Student: The target is tRNA-specific adenosine deaminase from Microbacterium.

Its sequence is: MNDHDLSSLTVSRAMDNVREGGKPFACLIVKDGEIVVEAVNHVAQEGDPTAHAEIRAIRAAAEKGISDLSGYDMFVTAYPCPMCLGAVYYAQPDRLVFAVTREEEGEHYEDGNRLMSLATFYDEYTKPIDERTLSAQQIRVDAATAPFEEWTAKHGD

The starting binder, an 89-residue minibinder, is: NNHLKKKSPKARKKEEALLREILNMKQKLYENFKEDYRKAKKQVKKAKKSGASKEEIEKLEQKAQSLEEILKSLKKSIKRLKKELKEFQ

Backbone model:
């Protein structure tokens, strides 16, 4: 299967999900033009705000014993949100293929909450911690670095 | 449940156009994957005739099976869309 057909199938599966009551997102994990995993967004169906298509696809691959996506391509409906992009980086596929840009998505679809919206979610991450909408506070305690030091002692020389 | 015909003629017309566009895309995709399926089945037959290993034949058969499942899903989705589009006429 070629990239155009795989991207079209991704959009087709996203549309199926919408007609079944889900959000308009799908993800394929592909090796050598062959689909290994398919997933759709289940946030609406499961009430889990992290059940994005990319997250579900990566987890489904891990259940098949595929936790490193080197040699795989990921096909997605829209360029990922910051959560999913971070997950994609952890999975380290060779390539990410997306059908629509963030701007194109925003012309037809709205999503977000009081902390972050579709229009602002990447901008939020560029801000210093004290300028973000999410309130954050450091409480530095004694021995706070000890877990990191212990890990390094066990797995270093 | 009440139908779209009673709510907004403009909204119904837009939805019909959208469904026809996605139907056309699914139909093209079906034909492309049908061709890939034909090629995959040919590869299975060729491997069997050439005496390929059991493992190689099983991999090729799994590829053909996967494509067959995609085609069945697309055909079901296409049939459903066609039925829905009749409600706009």
């Amino acid at each position: 299967m070629n990239d155009h057909d795989l991207s079209s199938l991704t959009v087709s599966r996203a549309m199926d999900n919408v007609r079944e009551g889900g959000k308009p997102f799908a993800c394929l994990i592909v090796k050598d033009g062959e689909i290994v995993v398919e997933a759709v967004n289940h946030v609406a169906q499961e009430g889990d705000p992290t059940a994005h298509a990319e997250i579900r696809a990566i987890r489904a691959a891990a259940e098949k014993g595929i936790s490193d996506l080197s040699g795989y391509d990921m096909f997605v409906t829209a360029y990922p949100c910051p959560m999913c992009l971070g997950a994609v980086y952890y999975a380290q596929p060779d390539r990410l293929v997306f059908a629509v840009t963030r701007e194109e998505e925003g012309e037809h679809y709205e999503d977000g909450n009081r902390l972050m919206s579709l229009a602002t979610f990447y901008d939020e991450y560029t801000k210093p911690i004290d300028e973000r909408t999410l309130s954050a506070q450091q409480i530095r305690v004694d021995a706070a670095t000890a877990p990191f030091e212990e890990w390094t002692a066990k797995h270093g020389d | 449940n009440n139908h779209l015909k009673k709510k907004s003629p403009k909204a119904r017309k837009k939805e019909e156009a959208l469904l026809r566009e996605i139907l056309n895309m699914k139909q093209k995709l079906y034909e492309n994957f049908k061709e890939d399926y034909r090629k995959a089945k040919k590869q299975v037959k060729k491997a069997k005739k050439s005496g390929a290993s059991k493992e190689e034949i099983e991999k090729l058969e799994q590829k053909a099976q996967s494509l067959e499942e995609i085609l069945k899903s697309l055909k079901k989705s296409i049939k459903r869309l066609k039925k829905e589009l009749k409600e706009f006429q």

How does it sit?

Tutor: Its second and third helices lie against the target's N-terminal helix. From the second, Ile22 rests on target Met15, Met25 on Ser8 and Ser12, and Phe33 on Met1 and Leu9, with Leu29 between them. From the third, Lys63, Arg80 and Glu84 form salt bridges with target Glu34, Glu20 and Arg19. All structures and effects on binding here are computed, not measured.

Student: What does L29K do?

Tutor: It is expected to reduce affinity greatly. Binder Leu29 nestles against target Asp5, Ser8 and Leu9, and with lysine there the binder has no reliable placement. Lysine could in principle pair with Asp5, but burying its charge probably costs too much.

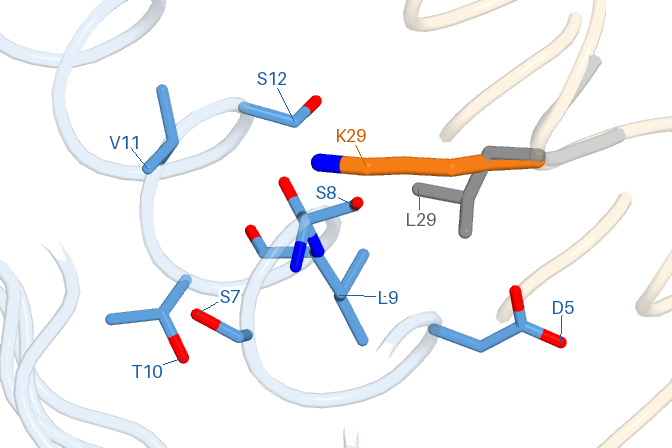
L29K overlaid on the earlier pose near target Asp5, Ser8, Leu9 and Ser12, with the old side chain gray, the new one orange and target residues blue. Throughout, dashed lines are the polar contacts of just the one model drawn; only those that persist from model to model count as bonds in the text.

Student: And the opposite charge, L29D?

Tutor: Predicted affinity is again far lower, with no convincing pose. Aspartate is too short and polar to replace leucine's packing, and target Asp5 may repel it.

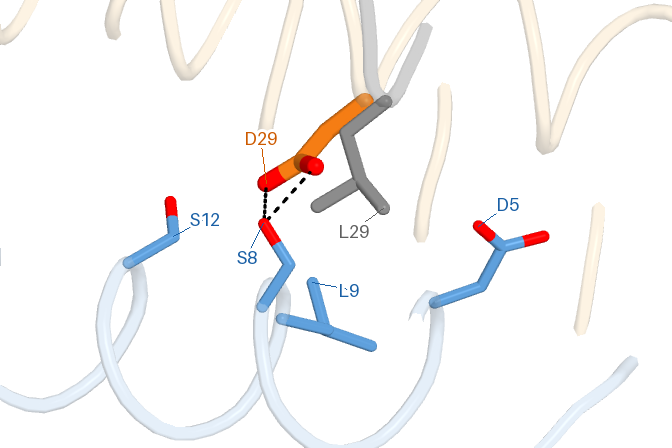
L29D with target Asp5, Ser8, Leu9 and Ser12.

Student: What about K26Q+F33Y?

Tutor: That mutant is a much poorer predicted binder. Originally, binder Lys26 hydrogen-bonds to target Ser12 and pairs with Asp16, while Phe33 covers Met1 and Leu9. Glutamine removes the charge and tyrosine adds a hydroxyl by a hydrophobic patch, but with the pose now uncertain, neither swap can be singled out.

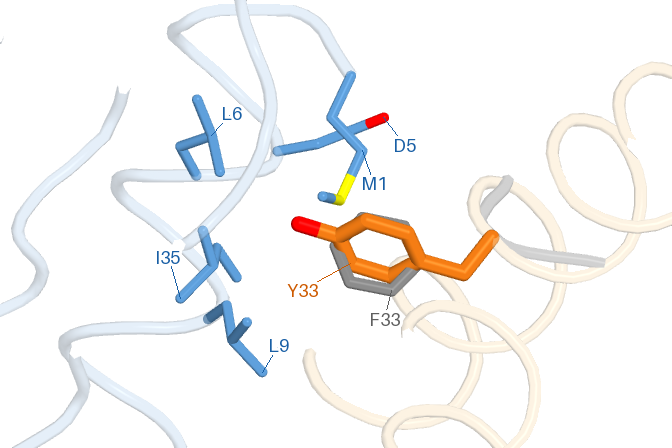
F33Y overlaid on the earlier pose near target Met1, Asp5 and Leu9.

Student: How does N32T fare?

Tutor: Predicted affinity is lower. Binder Asn32, on the second helix, lies against target Asp5 and hydrogen-bonds to it, whereas threonine only grazes it. The shorter side chain probably cannot reach well enough.

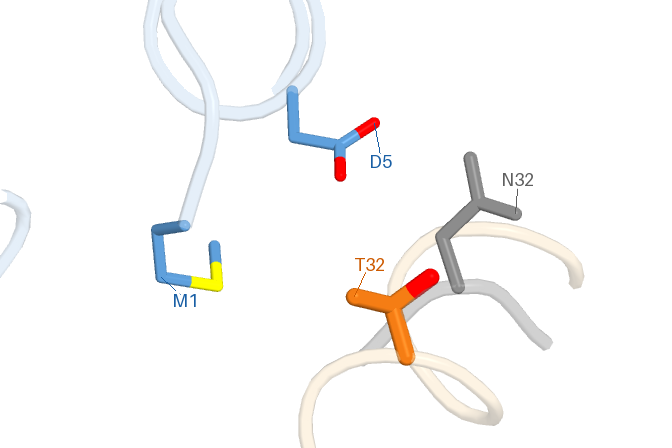
N32T with target Met1 and Asp5.

Student: What happens with I70M?

Tutor: Predicted affinity is about the same. Binder Ile70, on the third helix, only brushes target Leu9 and Ile35. Flexible methionine settles against Met1 and Leu9, but the added contact brings no clear benefit, so the starting binder remains the working design.

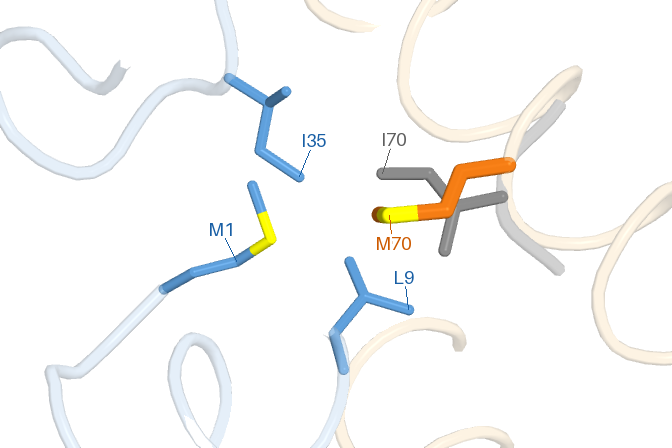
I70M with target Met1, Leu9 and Ile35.

Student: And F33N+L74Y?

Tutor: Expected affinity hardly changes. Binder Asn33 gives up phenylalanine's packing on target Met1 and Leu9. On the third helix, Leu74 only skimmed Leu9 and Ser12, while Tyr74 lies against Arg13 and Glu38 and hydrogen-bonds to the latter. The gain may offset the loss, though the binder also sits differently. Neither swap is kept.

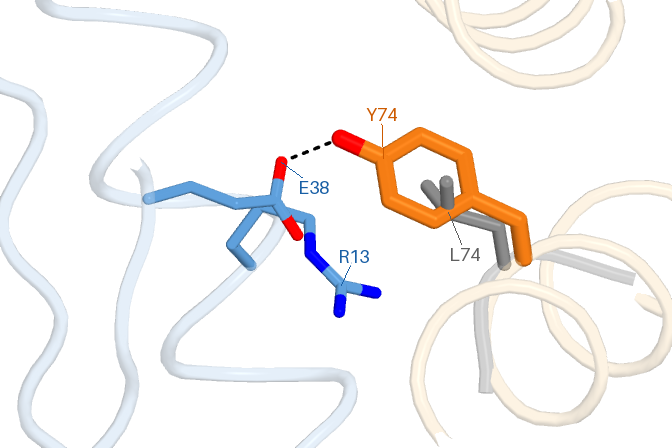
L74Y near target Arg13 and Glu38, with the old binder overlaid on the new pose.

Student: What does F33I do?

Tutor: It is expected to enhance affinity, and this mutant becomes the working design. Binder Ile33 keeps the contact with target Met1 but loses the one with Leu9. A smaller hydrophobic side chain may let the helices settle more comfortably, though the contacts alone don't explain the gain.

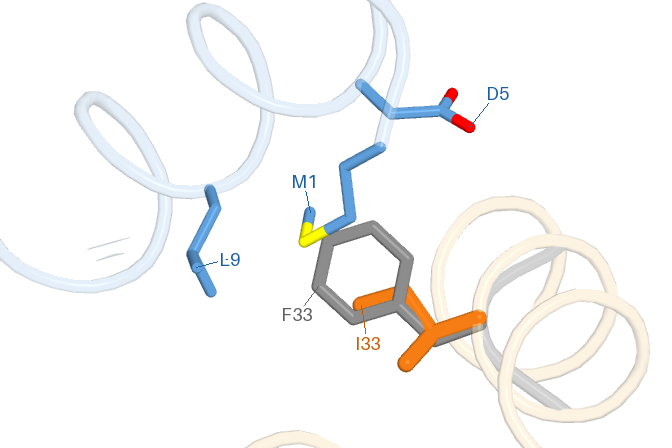
F33I with target Met1, Asp5 and Leu9.

Student: With Ile33 in place, what about D36Y?

Tutor: Predicted affinity is essentially unchanged. Binder Asp36 sits near target Asp5, negative beside negative. Tyrosine removes that pairing, rests on Met1 and Asp5, and hydrogen-bonds to Asn2 and Asp5. Elsewhere, binder Lys26 gains packing on target Ser12, and Lys63 a salt bridge with Glu34. Why all this yields no advantage is unclear, and Asp36 stays.

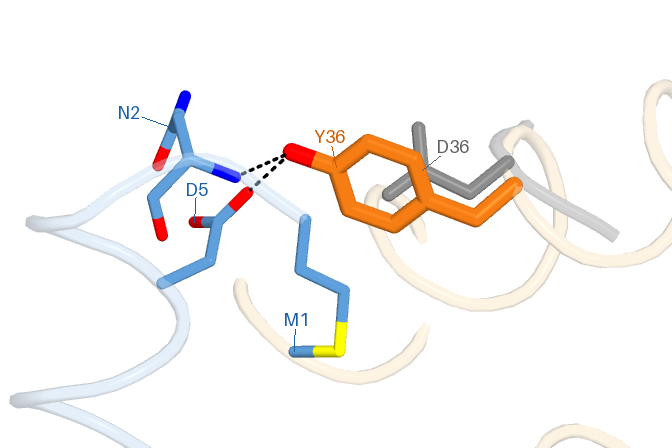
D36Y with target Met1, Asn2 and Asp5.

Student: How about K26N+K59R?

Tutor: It is a comparable predicted binder, and is not carried forward. Binder Asn26 still hydrogen-bonds to target Ser12, but loses lysine's bond to that residue's backbone and its salt bridge with Asp16. On the third helix, Arg59 pairs with target Glu34, where Lys59 had no lasting contact, and Leu74 now meets target Leu9. These changes may cancel, or each may matter little.

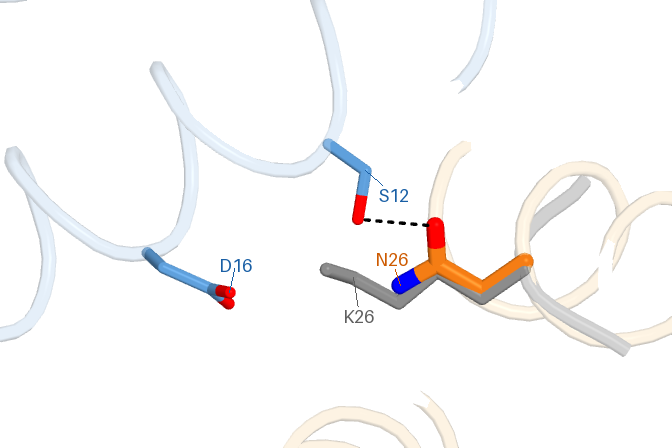
K26N with target Ser12 and Asp16.

Student: What comes of I70Y?

Tutor: Predicted affinity is far lower. In the working design, binder Ile70 rests on target Leu9, and tyrosine touches both Leu9 and Ile35. That doesn't account for the drop. Since methionine was tolerated, perhaps the rigid ring or its hydroxyl fits poorly here.

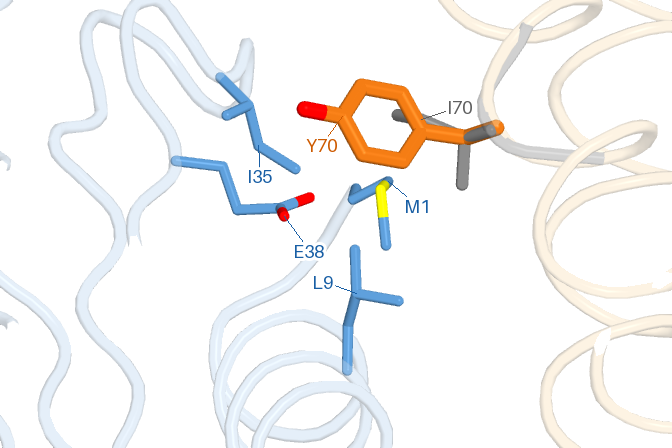
I70Y with target Met1, Leu9, Ile35 and Glu38.

Student: And D36Y+E61Q?

Tutor: Expected affinity stays level, so the working design stands. Binder Tyr36 again engages target Met1, Asn2 and Asp5, with the same gains at Lys26 and Lys63. Binder position 61, on the third helix, has no persistent target contact as glutamate or glutamine. The match with D36Y alone suggests that its charge matters little.

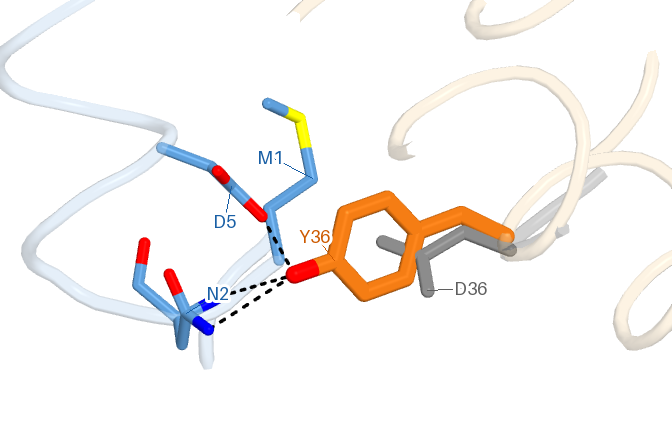
D36Y with target Met1, Asn2 and Asp5.

Student: What does L29E give?

Tutor: A much poorer predicted binder. Leucine's packing against target Asp5, Ser8 and Leu9 gives way to no dependable pose. Glutamate is longer than aspartate yet fares similarly, as does lysine, which suggests that this spot rejects charge of either sign.

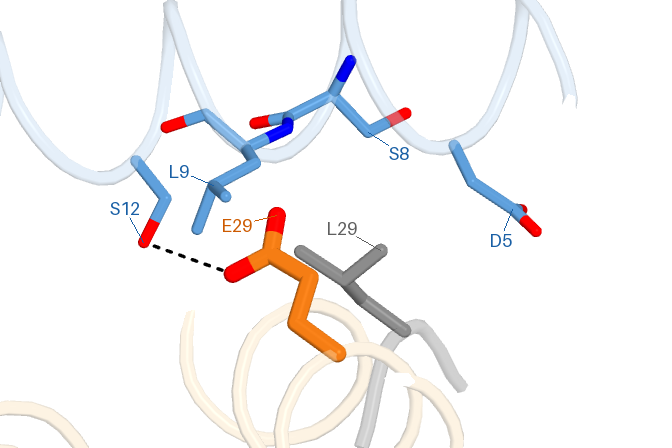
L29E with target Asp5, Ser8, Leu9 and Ser12.

Student: What about K26N+L81S?

Tutor: Predicted affinity is higher, and both swaps join Ile33 in the working design. Binder Asn26 again keeps a hydrogen bond to target Ser12 while losing the Asp16 salt bridge. On the third helix, Leu81 had no stable contact, but Ser81 hydrogen-bonds to target Arg19. Binder Lys63 gains a salt bridge with target Glu34, while Arg80 loses its bridge with Glu20 and lies near the similarly charged Arg19. The serine's bond plausibly helps, but L81S never appears alone, so the credit belongs to the pair.

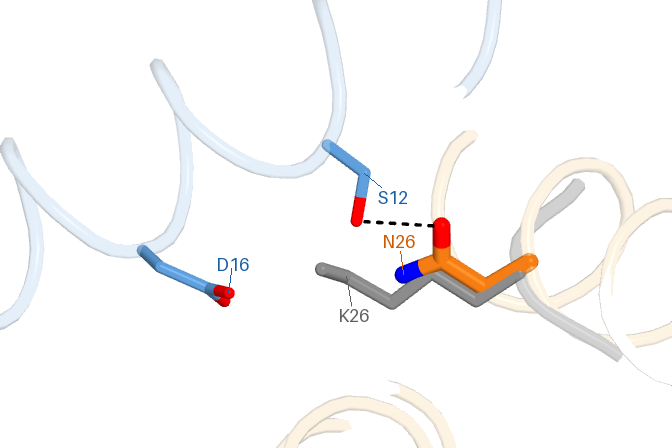
K26N with target Ser12 and Asp16.

Student: How does L67S+S73R do?

Tutor: It is expected to reduce affinity. Both sites are on the binder's third helix. Leu67 covers target Met1, a contact that serine loses. Ser73 hydrogen-bonds to target Arg13, whereas Arg73 pairs with Glu38 but presses its positive charge against Arg13. Lost packing, repulsion or both could be responsible.

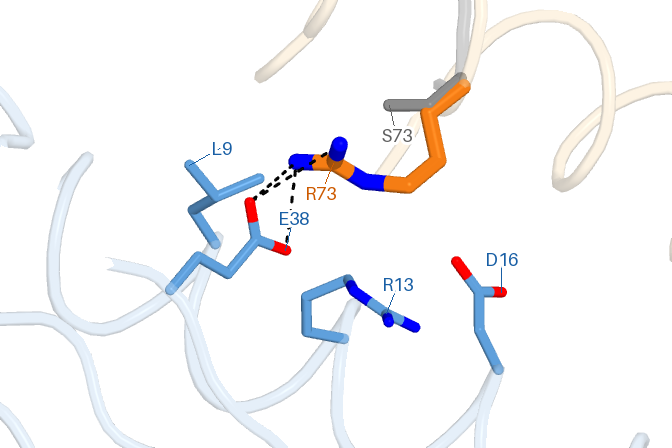
S73R with target Leu9, Arg13, Asp16 and Glu38.

Student: And I22L+I70L?

Tutor: Predicted affinity is much the same. Binder Leu22 rests on target Met15 just as isoleucine did. Leu70 keeps the Leu9 contact and adds Ile35, while binder Leu67 loses touch with Met1. These swaps preserve size and hydrophobicity, which probably explains their tolerance. Neither is kept.

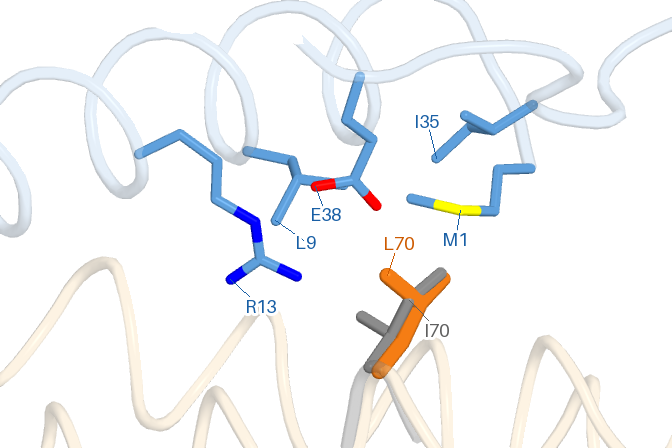
I70L with target Met1, Leu9, Arg13, Ile35 and Glu38.

Student: Which design comes out best overall?

Tutor: The one carrying K26N+F33I+L81S. It is a far better predicted binder than the start, with a confidently modelled interface.

Its sequence is: NNHLKKKSPKARKKEEALLREILNMNQKLYENIKEDYRKAKKQVKKAKKSGASKEEIEKLEQKAQSLEEILKSLKKSIKRSKKELKEFQ

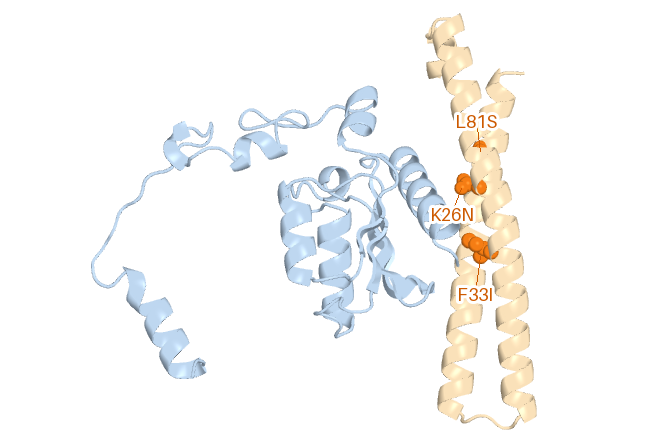
The final complex, with the target pale blue, the binder pale orange and side chains that differ from the start as orange spheres.

Student: So what does this target want from a binder?

Tutor: The predictions favor a hydrophobic stripe along its N-terminal helix. Binder Leu29 lies at the center, against target Asp5, Ser8 and Leu9, with Met25 over Ser8, Val11 and Ser12. Isoleucine or leucine at binder position 22 covers target Met15, Ile33 and Leu67 cover Met1, and a non-aromatic hydrophobic residue at 70 meets Leu9.

Around that stripe, they favor neutral hydrogen-bonding side chains: binder Asn32 for target Asp5, Asn26 for Ser12, Ser73 for Arg13, Ser77 for Asp16 and Ser81 for Arg19. Binder Lys63 and Glu84 add salt bridges to target Glu34 and Arg19, though neither is varied here.

They argue against charge at binder position 29, tyrosine at 70 and threonine at 32, and against the combinations K26Q+F33Y and L67S+S73R. Extra contacts, as Tyr36 shows, do not by themselves raise predicted affinity.